# Designing a minibinder against a YcgL domain protein

The target is the YcgL domain-containing protein SAMN05443662_0191 from Piscirickettsiaceae; the sequence used may be one domain of it. Its site combines hydrophobic strand residues, charged loops and a long C-terminal tail.

Target sequence: MQVSAYKSPKTEELYLYIPAGTAIEDLPDELLVFFGEPQHVIDFELTPERRMPRANPVEVLESIQSKGYYIQTPPSEKEKVADITLPDLSFDRAPD

Starting binder, 91 residues: SKKIIKIKRKKVSNLSEKEFKKEFYEQLKILFLLLGLDFRGIDKDKLFKRLLKNVKKYGILYMEGEYDEEKDEAKLKNYFKDGRILTIKFN

This is the structural model for those sequences.
């Protein structure tokens, strides 16, 4: 399923996932009051196997099928997160 | 298929340090969303300081994120005024 991800203007780390091509005005009014005006982030292919940062892709697809959207809430301050090793930075060539 | 998802190129040449940091963090959030990784797991301030050192020395024009679906690999490409590209790679 092709999905559009949106971020909230009101709350950091609050995301909305809906089917690509969904008109924002077709979403429930109470959702838009809570979320604010959605700001488009990216479109991507969502499958049951696609990793998501803090969500189970199967649950996301099920929510979209049943309600027409999925809301990913911000993480709690106490939530443990695996450390990611800092990548190296590389230039494609030496400076002139 | 061999799909590369490109995030729209951002002109960053005339931004304050604060504005540039904001754009950098926004690009990282998108790339980590595509990778399926939690953005909170990386020391983004330390990574930013490393990038900023090069930006101050050489000057930057554009920032562009891309994600390779086949390789499950993200790149943040930083286009510098001297024509070089500084790449930060995540997987």
């Amino acid at each position: 399923m092709q999905v559009s991800a949106y971020k909230s203007p009101k709350t950091e780390e609050l995301y909305l996932y809906i089917p690509a091509g969904t008109a924002i005005e077709d979403l429930p009014d109470e959702l838009l009051v809570f979320f604010g005006e959605p700001q488009h982030v990216i479109d991507f292919e969502l499958t049951p196997e696609r990793r998501m940062p803090r969500a189970n892709p199967v649950e996301v697809l099920e929510s979209i099928q049943s309600k027409g959207y999925y809301i990913q809430t911000p993480p709690s301050e106490k939530e443990k997160v695996a450390d990611i090793t800092l990548p190296d930075l590389s230039f494609d060539r030496a400076p002139d | 298929s061999k799909k590369i998802i490109k995030i729209k190129r951002k002109k960053v040449s005339n931004l304050s340090e604060k504005e540039f940091k904001k754009e950098f963090y926004e690009q990282l959030k998108i790339l980590f969303l595509l990778l399926g990784l939690d953005f909170r797991g990386i020391d983004k301030d330390k990574l930013f300081k490393r990038l900023l050192k090069n930006v101050k020395k050489y000057g930057i024009l554009y920032m562009e994120g891309e994600y390779d679906e086949e390789k499950d690999e993200a790149k943040l490409k930083n286009y510098f005024k001297d024509g070089r590209i500084l790449t930060i790679k995540f997987n």

The binder's first helix lies against the target's Val41, Ile42 and Phe44, while the following loop, second helix and fourth strand meet the tail. All structures and binding effects described here are computed, not measured. Each design alters the parent sequence, meaning the best binder so far, and substitutions always refer to binder residues.

1. With valine in place of Ile5 and phenylalanine in place of Arg84, the binder's predicted hold on the target is weaker. Val5, in the first strand, still meets target Ile42. Phe84, in the fourth, stays against target Arg93, Ala94 and Pro95 but loses arginine's contact with target Phe91 and its hydrogen bond to the Arg93 backbone. Binder Tyr58 and Phe80 also leave Phe91, suggesting a looser tail, although either substitution could contribute.

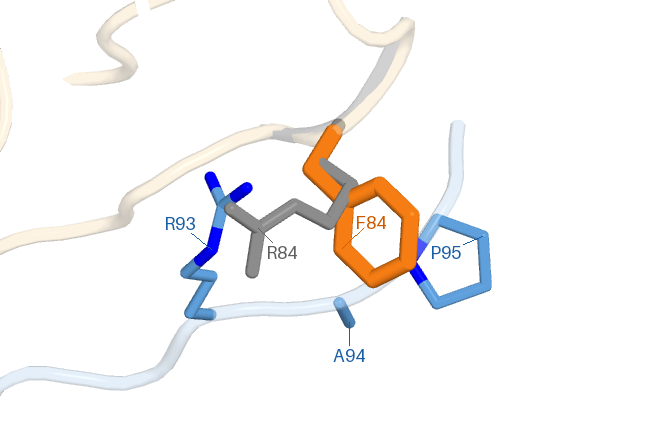
Phenylalanine in place of Arg84 near target Arg93, Ala94 and Pro95, with the old binder laid onto the new pose (old side chain gray, new orange, target blue). Throughout, dashed lines are the polar contacts of just the one model drawn; some don't hold up in repeat predictions, and the text doesn't count them.

2. Glutamine in place of Leu33 and asparagine in place of Asp82 give a predicted regression from the parent sequence. Leu33, in the first helix, rests on target Phe44; glutamine instead hydrogen-bonds to target Tyr17 and touches target Pro53. Loop residue 82 loses its hydrogen bond to target Arg93, and binder Ile5 leaves target Ile42. A new hydrogen bond may not repay lost hydrophobic packing.

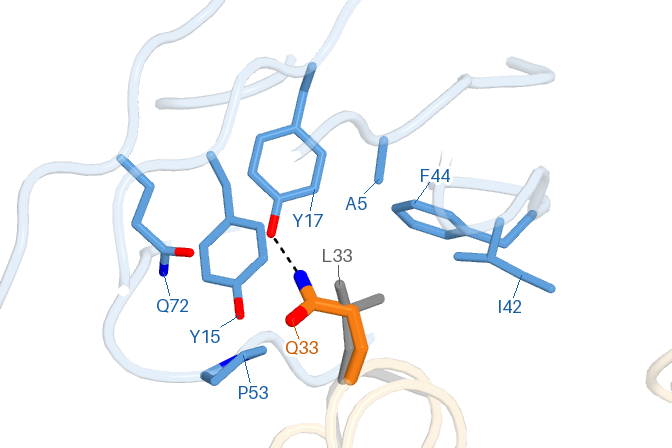
Glutamine in place of Leu33, with target Tyr17, Phe44 and Pro53.

3. For threonine in place of Ile30 and tyrosine in place of Phe39, the prediction in a word is better. Thr30 preserves the first helix's packing against target Val41 and Ile42. In the following loop, Phe39 only grazes target Glu13, whereas tyrosine lies against it and forms a hydrogen bond. A hydroxyl suits a carboxylate partner, which plausibly explains the gain, but neither substitution is tested alone. Both are carried forward.

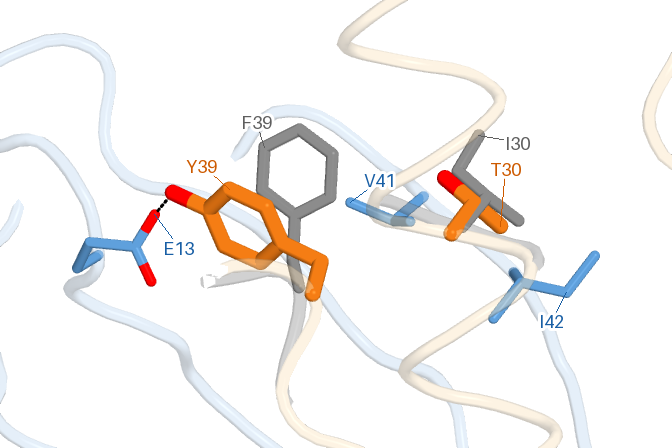
Threonine in place of Ile30 and tyrosine in place of Phe39, with target Glu13, Val41 and Ile42.

4. Lysine in place of Leu33, glutamate in place of Gly41 and isoleucine in place of Leu86 are flagged for a large predicted affinity loss. In the parent, Leu33 covers target Phe44, loop residue Gly41 pairs backbones with target Ile84, and Leu86 in the fourth strand meets target Leu89, Ser90 and Phe91. The variant cannot be placed reliably, so a penalty for putting charge near hydrophobic residues is only an inference.

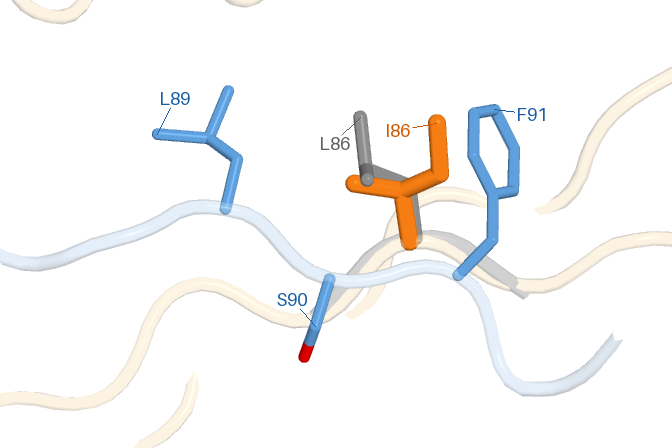
Isoleucine in place of binder Leu86, laid onto the earlier pose beside target Leu89, Ser90 and Phe91.

5. With aspartate in place of Glu26 and glutamate in place of Asp43, the modelled hold is weaker. Position 26, in the first helix, keeps its salt bridge to target Lys7, and loop position 43 still touches target Leu86. Binder Leu33 even gains contact with target Tyr15. The substitutions change reach while conserving charge, and the contacts do not explain the loss.

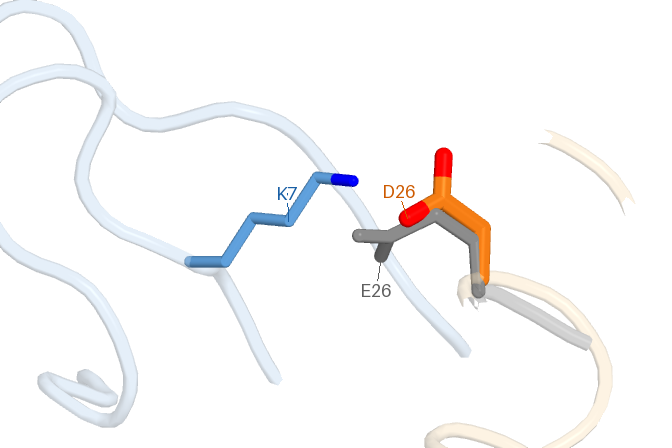
Aspartate in place of Glu26, with target Lys7.

6. Leucine in place of Arg84 and lysine in place of Ile85 register as a computed step back from the parent sequence. Leu84 merely brushes target Asp92, giving up arginine's hydrogen bond and broad packing along the tail. Lys85 retains the backbone pairing with Asp92, but binder Phe80 leaves target Phe91. Leucine probably lacks the reach and polar tip that suit this site.

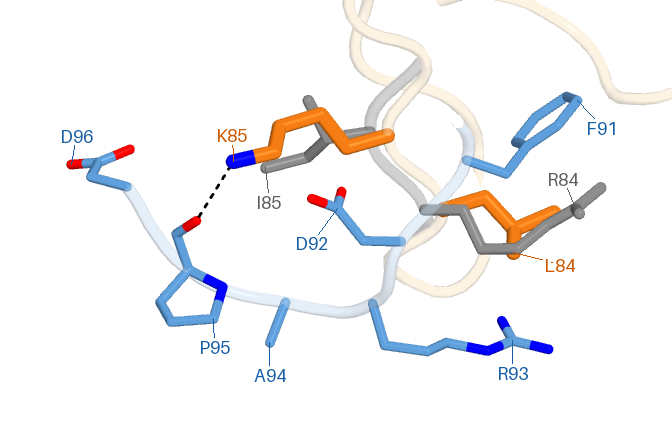
Leucine in place of Arg84 and lysine in place of Ile85, with target Phe91 through Asp96.

7. For glutamine in place of Arg84 and leucine in place of Ile85, the short verdict of the prediction is much worse. Of arginine's partners, Gln84 keeps only target Phe91. Leu85 still pairs with the backbone of target Asp92 and adds contact with target Ala94. Binder Ile5 and Leu33 both leave target Phe44, so the disturbance appears to spread beyond the tail.

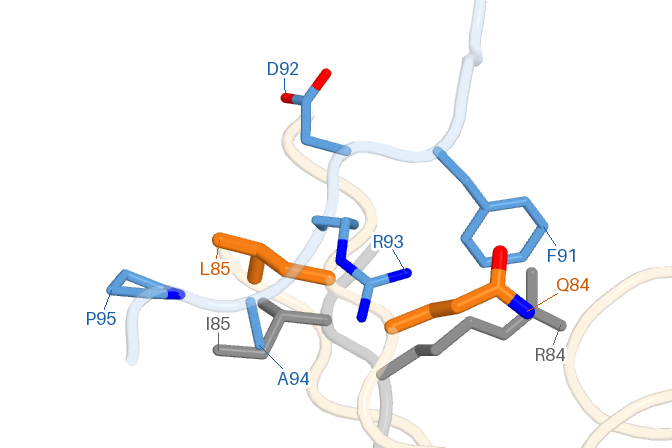
Glutamine in place of Arg84 and leucine in place of Ile85, with target Phe91 through Pro95.

8. Glutamine in place of Lys3, leucine in place of Ile7 and alanine in place of Tyr67 signal a large loss of computed affinity, with no dependable bound arrangement. In the parent, Lys3 has no lasting target contact, Ile7 skims target Ile42, and Tyr67 skims target Arg50. These contacts explain little; removing a large ring from the second strand might unsettle the binder's own fold.

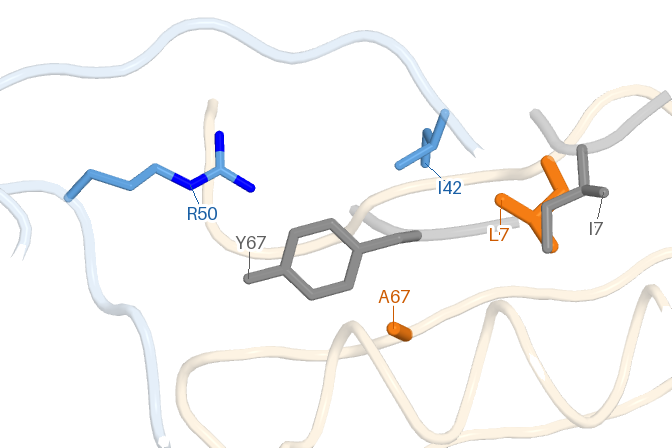
Leucine in place of Ile7 and alanine in place of Tyr67, with target Ile42 and Arg50.

9. With isoleucine in place of Asp43, valine in place of Tyr58 and aspartate in place of Ile85, the expected hold is far weaker, and the binder's placement is uncertain. The original residues meet target Leu86, Phe91 and Asp92, respectively. Valine may be too short to reach Phe91 from the second helix, and Asp85 could repel Asp92.

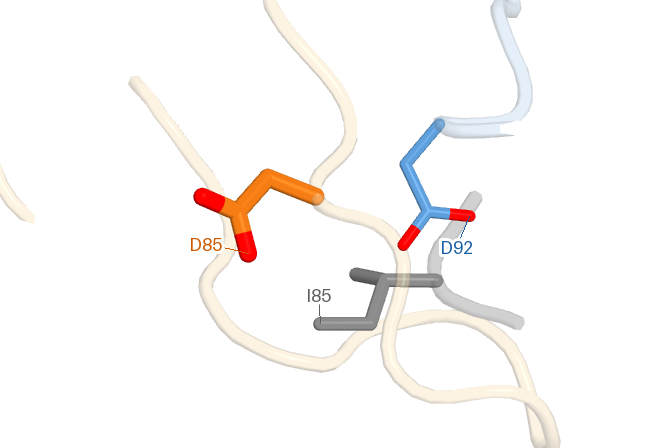
Aspartate in place of Ile85, laid onto the earlier pose beside target Asp92.

10. Glutamate in place of Asp38, histidine in place of Arg40 and methionine in place of Phe80 give a large predicted regression. In the loop, Glu38 gains a salt bridge to target Arg54 but leaves target Val81. His40 turns to target Glu13 and Lys80, abandoning arginine's salt bridge to target Glu79 and its packing against target Pro75 and Val81. Met80, in the third strand, hardly reaches target Phe91. The new polar contacts apparently cannot offset these losses.

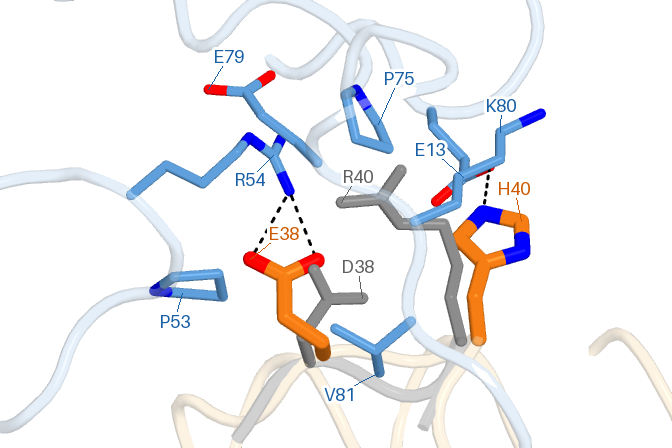
Glutamate in place of Asp38 and histidine in place of Arg40, with target Glu13, Arg54, Glu79 and Lys80.

11. For glutamate in place of Tyr39 and lysine in place of Phe80, the prediction sums up as far worse. No trustworthy complex emerges. Glu39 would set a negative charge beside target Glu13, tyrosine's hydrogen-bond partner, and Lys80 would offer target Phe91 a charged chain instead of a ring. Either mismatch could be responsible.

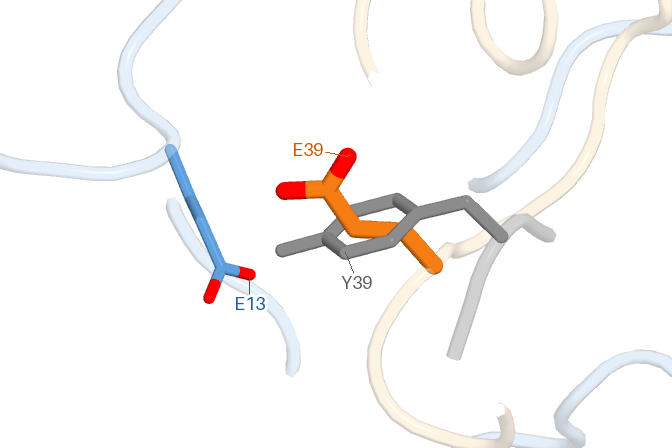
Glutamate in place of Tyr39, with target Glu13.

12. Tryptophan in place of Glu26, glutamate in place of Arg84 and serine in place of Leu86 are flagged for a steep fall in predicted affinity. Trp26 lies against target Lys7 and Val41 but cannot keep the salt bridge. Glu84 retains only packing with target Arg93. Small, polar Ser86 scarcely meets target Phe91, where leucine spans Leu89 through Phe91. Binder Asp82 trades its hydrogen bond to Arg93 for a salt bridge, seemingly too little compensation.

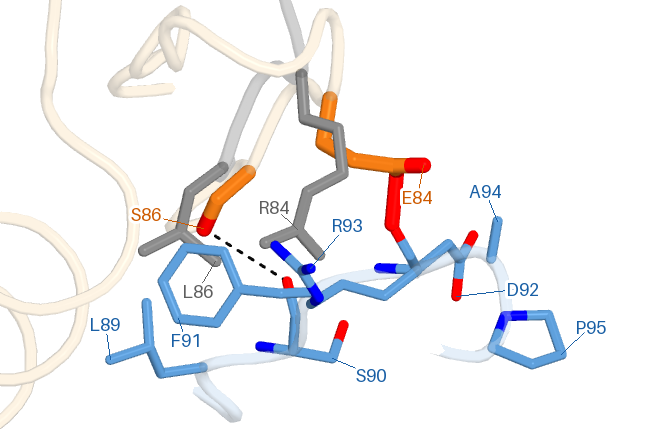
Glutamate in place of Arg84 and serine in place of binder Leu86, with target Leu89 through Pro95.

13. With aspartate in place of Gly36, threonine in place of Arg50 and glutamate in place of Leu51, the computed hold is much weaker. Loop position 36, previously in faint contact, gains a salt bridge to target Arg54 and a hydrogen bond to target Gln72. In the second helix, Thr50 meets target Leu86 instead of Leu89, and Glu51 loses leucine's light touch on Leu89. The binder shifts, with Phe32 leaving target Ile84 and Leu33 leaving target Phe44, which may outweigh the local gains.

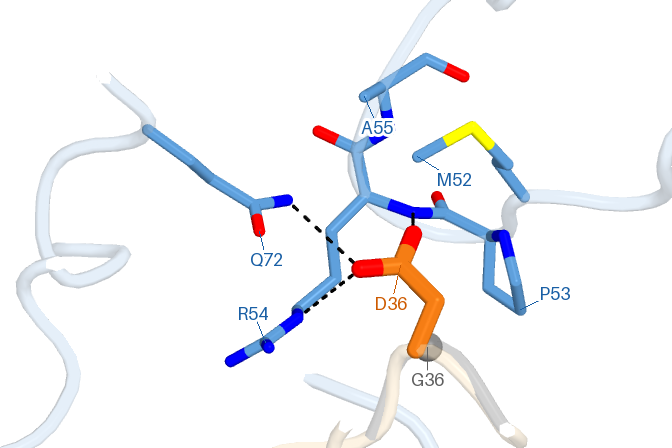
Aspartate in place of Gly36 near target Met52, Pro53, Arg54 and Gln72, with the old binder laid onto the new pose.

14. Aspartate in place of Leu37 and asparagine in place of Ile85 mark a large modelled decline from the parent sequence. Loop residue Leu37 rests against target Ile84, whereas aspartate only brushes target Pro53, and binder Phe32 loses Ile84 too. Asn85 keeps the backbone pairing with target Asp92. Lost hydrophobic cover around Ile84 is a plausible cause, though not an isolated one.

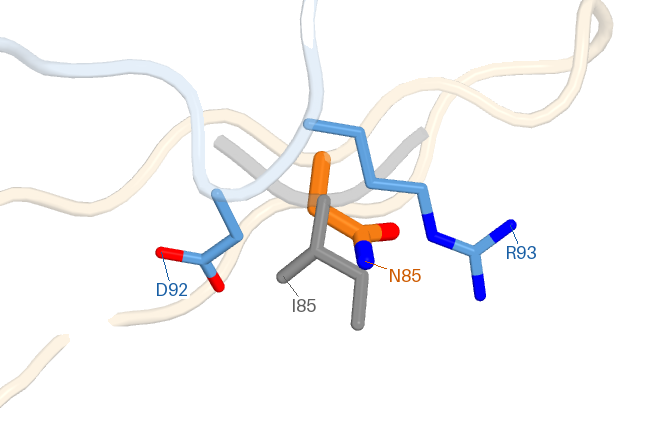
Asparagine in place of Ile85, with target Asp92 and Arg93.

15. For leucine in place of Ile5, asparagine in place of Asp82 and aspartate in place of Ile85, the predicted verdict is far worse, with no convincing placement. In the parent, Ile5 meets target Ile42 and Phe44, Asp82 hydrogen-bonds to target Arg93, and Ile85 pairs with target Asp92. Repulsion from Asp92 would fit both this result and design 9, but other substitutions accompany Asp85 each time.

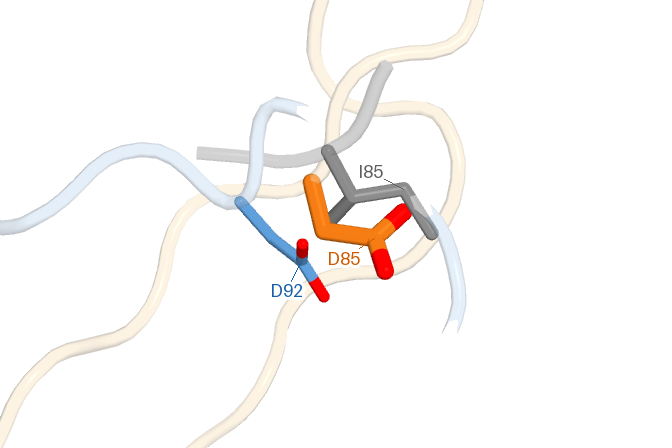
Aspartate in place of Ile85, with target Asp92.

16. Lysine in place of Arg9, methionine in place of Leu35 and aspartate in place of Glu64 are flagged for a predicted affinity gain. Loop position 9 and second-strand position 64 have no persistent target contact before or after. Met35, in the first helix, keeps leucine's backbone hydrogen bond to target Arg51. The contacts leave the gain unexplained, and all three substitutions join the parent sequence.

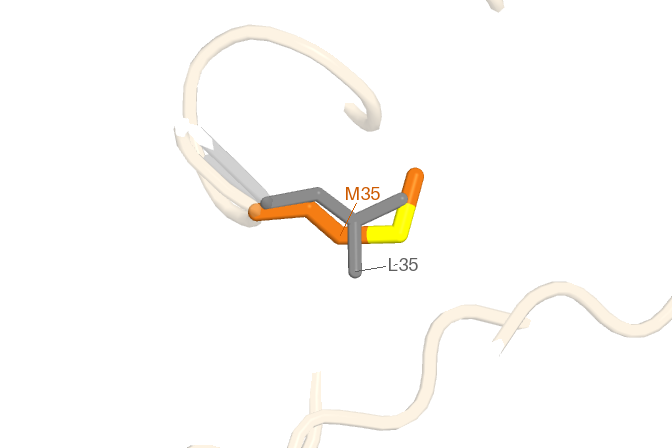
Methionine in place of Leu35, with no target residue close enough to draw.

17. With glutamine in place of Glu26, isoleucine in place of Phe32 and glutamate in place of Gly83, the predicted hold is far weaker, and the complex is poorly defined. Gln26 removes the charge that pairs with target Lys7, Ile32 replaces a ring resting on target Ile84, and Glu83 adds bulk where glycine skims target Arg93. Any of these might contribute.

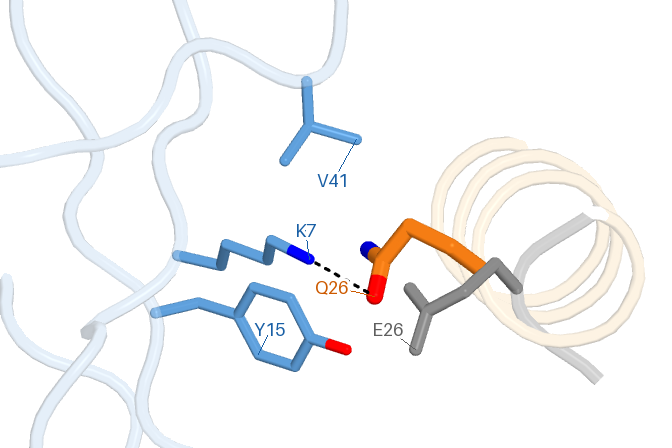
Glutamine in place of Glu26, with target Lys7, Tyr15 and Val41.

18. Tryptophan in place of Leu33 and leucine in place of Gly41 give a large computed regression, without a reliable bound structure. Tryptophan may be too bulky for leucine's place beside target Phe44. Losing glycine may also hinder the loop's backbone pairing with target Ile84, which would fit the glutamate in design 4 as well.

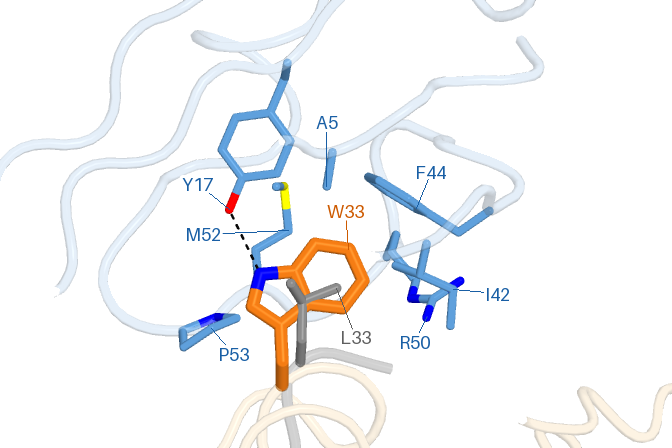
Tryptophan in place of Leu33, with target Tyr17, Ile42, Phe44 and Pro53.

19. For phenylalanine in place of Tyr39, isoleucine in place of Arg84 and tyrosine in place of Leu86, the prediction is, in brief, much worse. The binder's position is unresolved. Phe39 lacks the hydroxyl for target Glu13, but so does the starting binder. The fourth strand may therefore matter more: Ile84 lacks arginine's ability to hydrogen-bond to the backbone of target Arg93, and Tyr86 could crowd leucine's site along target Leu89 through Phe91.

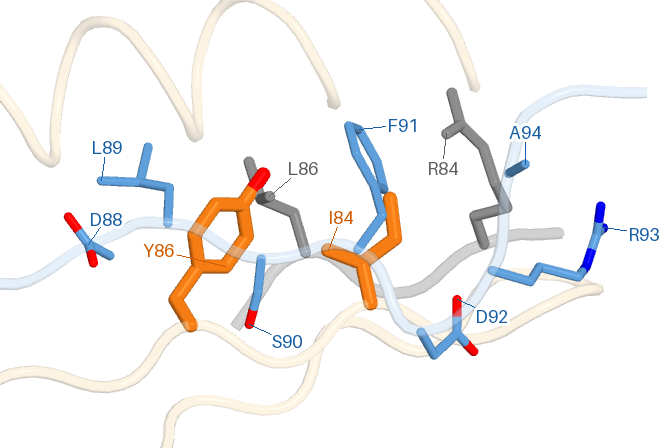
Isoleucine in place of Arg84 and tyrosine in place of binder Leu86, laid onto the earlier pose beside target Asp88 through Ala94.

The best overall is design 16, which has a confidently modelled interface and is predicted to be far better than the start. It carries lysine in place of Arg9, threonine in place of Ile30, methionine in place of Leu35, tyrosine in place of Phe39 and aspartate in place of Glu64.

Final binder: SKKIIKIKKKKVSNLSEKEFKKEFYEQLKTLFLLMGLDYRGIDKDKLFKRLLKNVKKYGILYMDGEYDEEKDEAKLKNYFKDGRILTIKFN

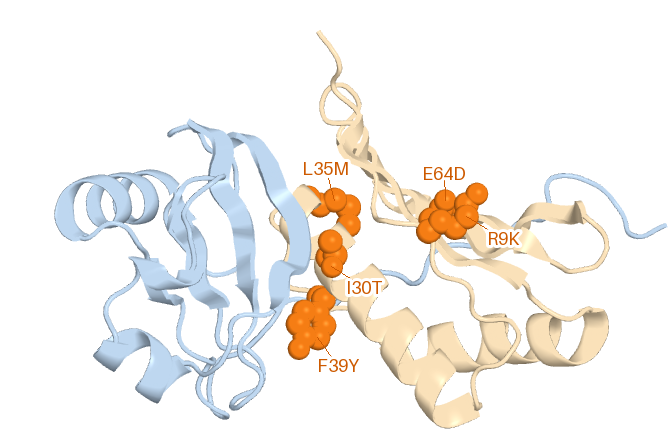
The whole final complex, with the target pale blue, the binder pale orange and side chains that differ from the start as orange spheres.

Because every design combines substitutions, preferences at single positions remain inferences. Against the target's Ile42 and Phe44, the predictions favor medium-sized aliphatic side chains, as in binder Ile5, Leu33 and Leu34, with threonine accepted at position 30. Around that patch they favor matched polar partners: binder Glu26 for target Lys7, Tyr39 for target Glu13, and Arg40 for target Glu79.

Along the tail, they favor binder Phe32 and Gly41 beside target Ile84, with Leu37 retained nearby, and binder Tyr58, Phe80 and Leu86 as hydrophobic cover for target Phe91. The favored fourth strand pairs its backbone with target Ser90 and Asp92 through Thr87 and Ile85, while the long side chain of Arg84 supplies both packing and a hydrogen bond. The predictions disfavor designs that replace Arg84 or Gly41, put polar or very bulky side chains at position 33, place acids beside target Glu13 or Asp92, or gain polar contacts at the expense of hydrophobic packing.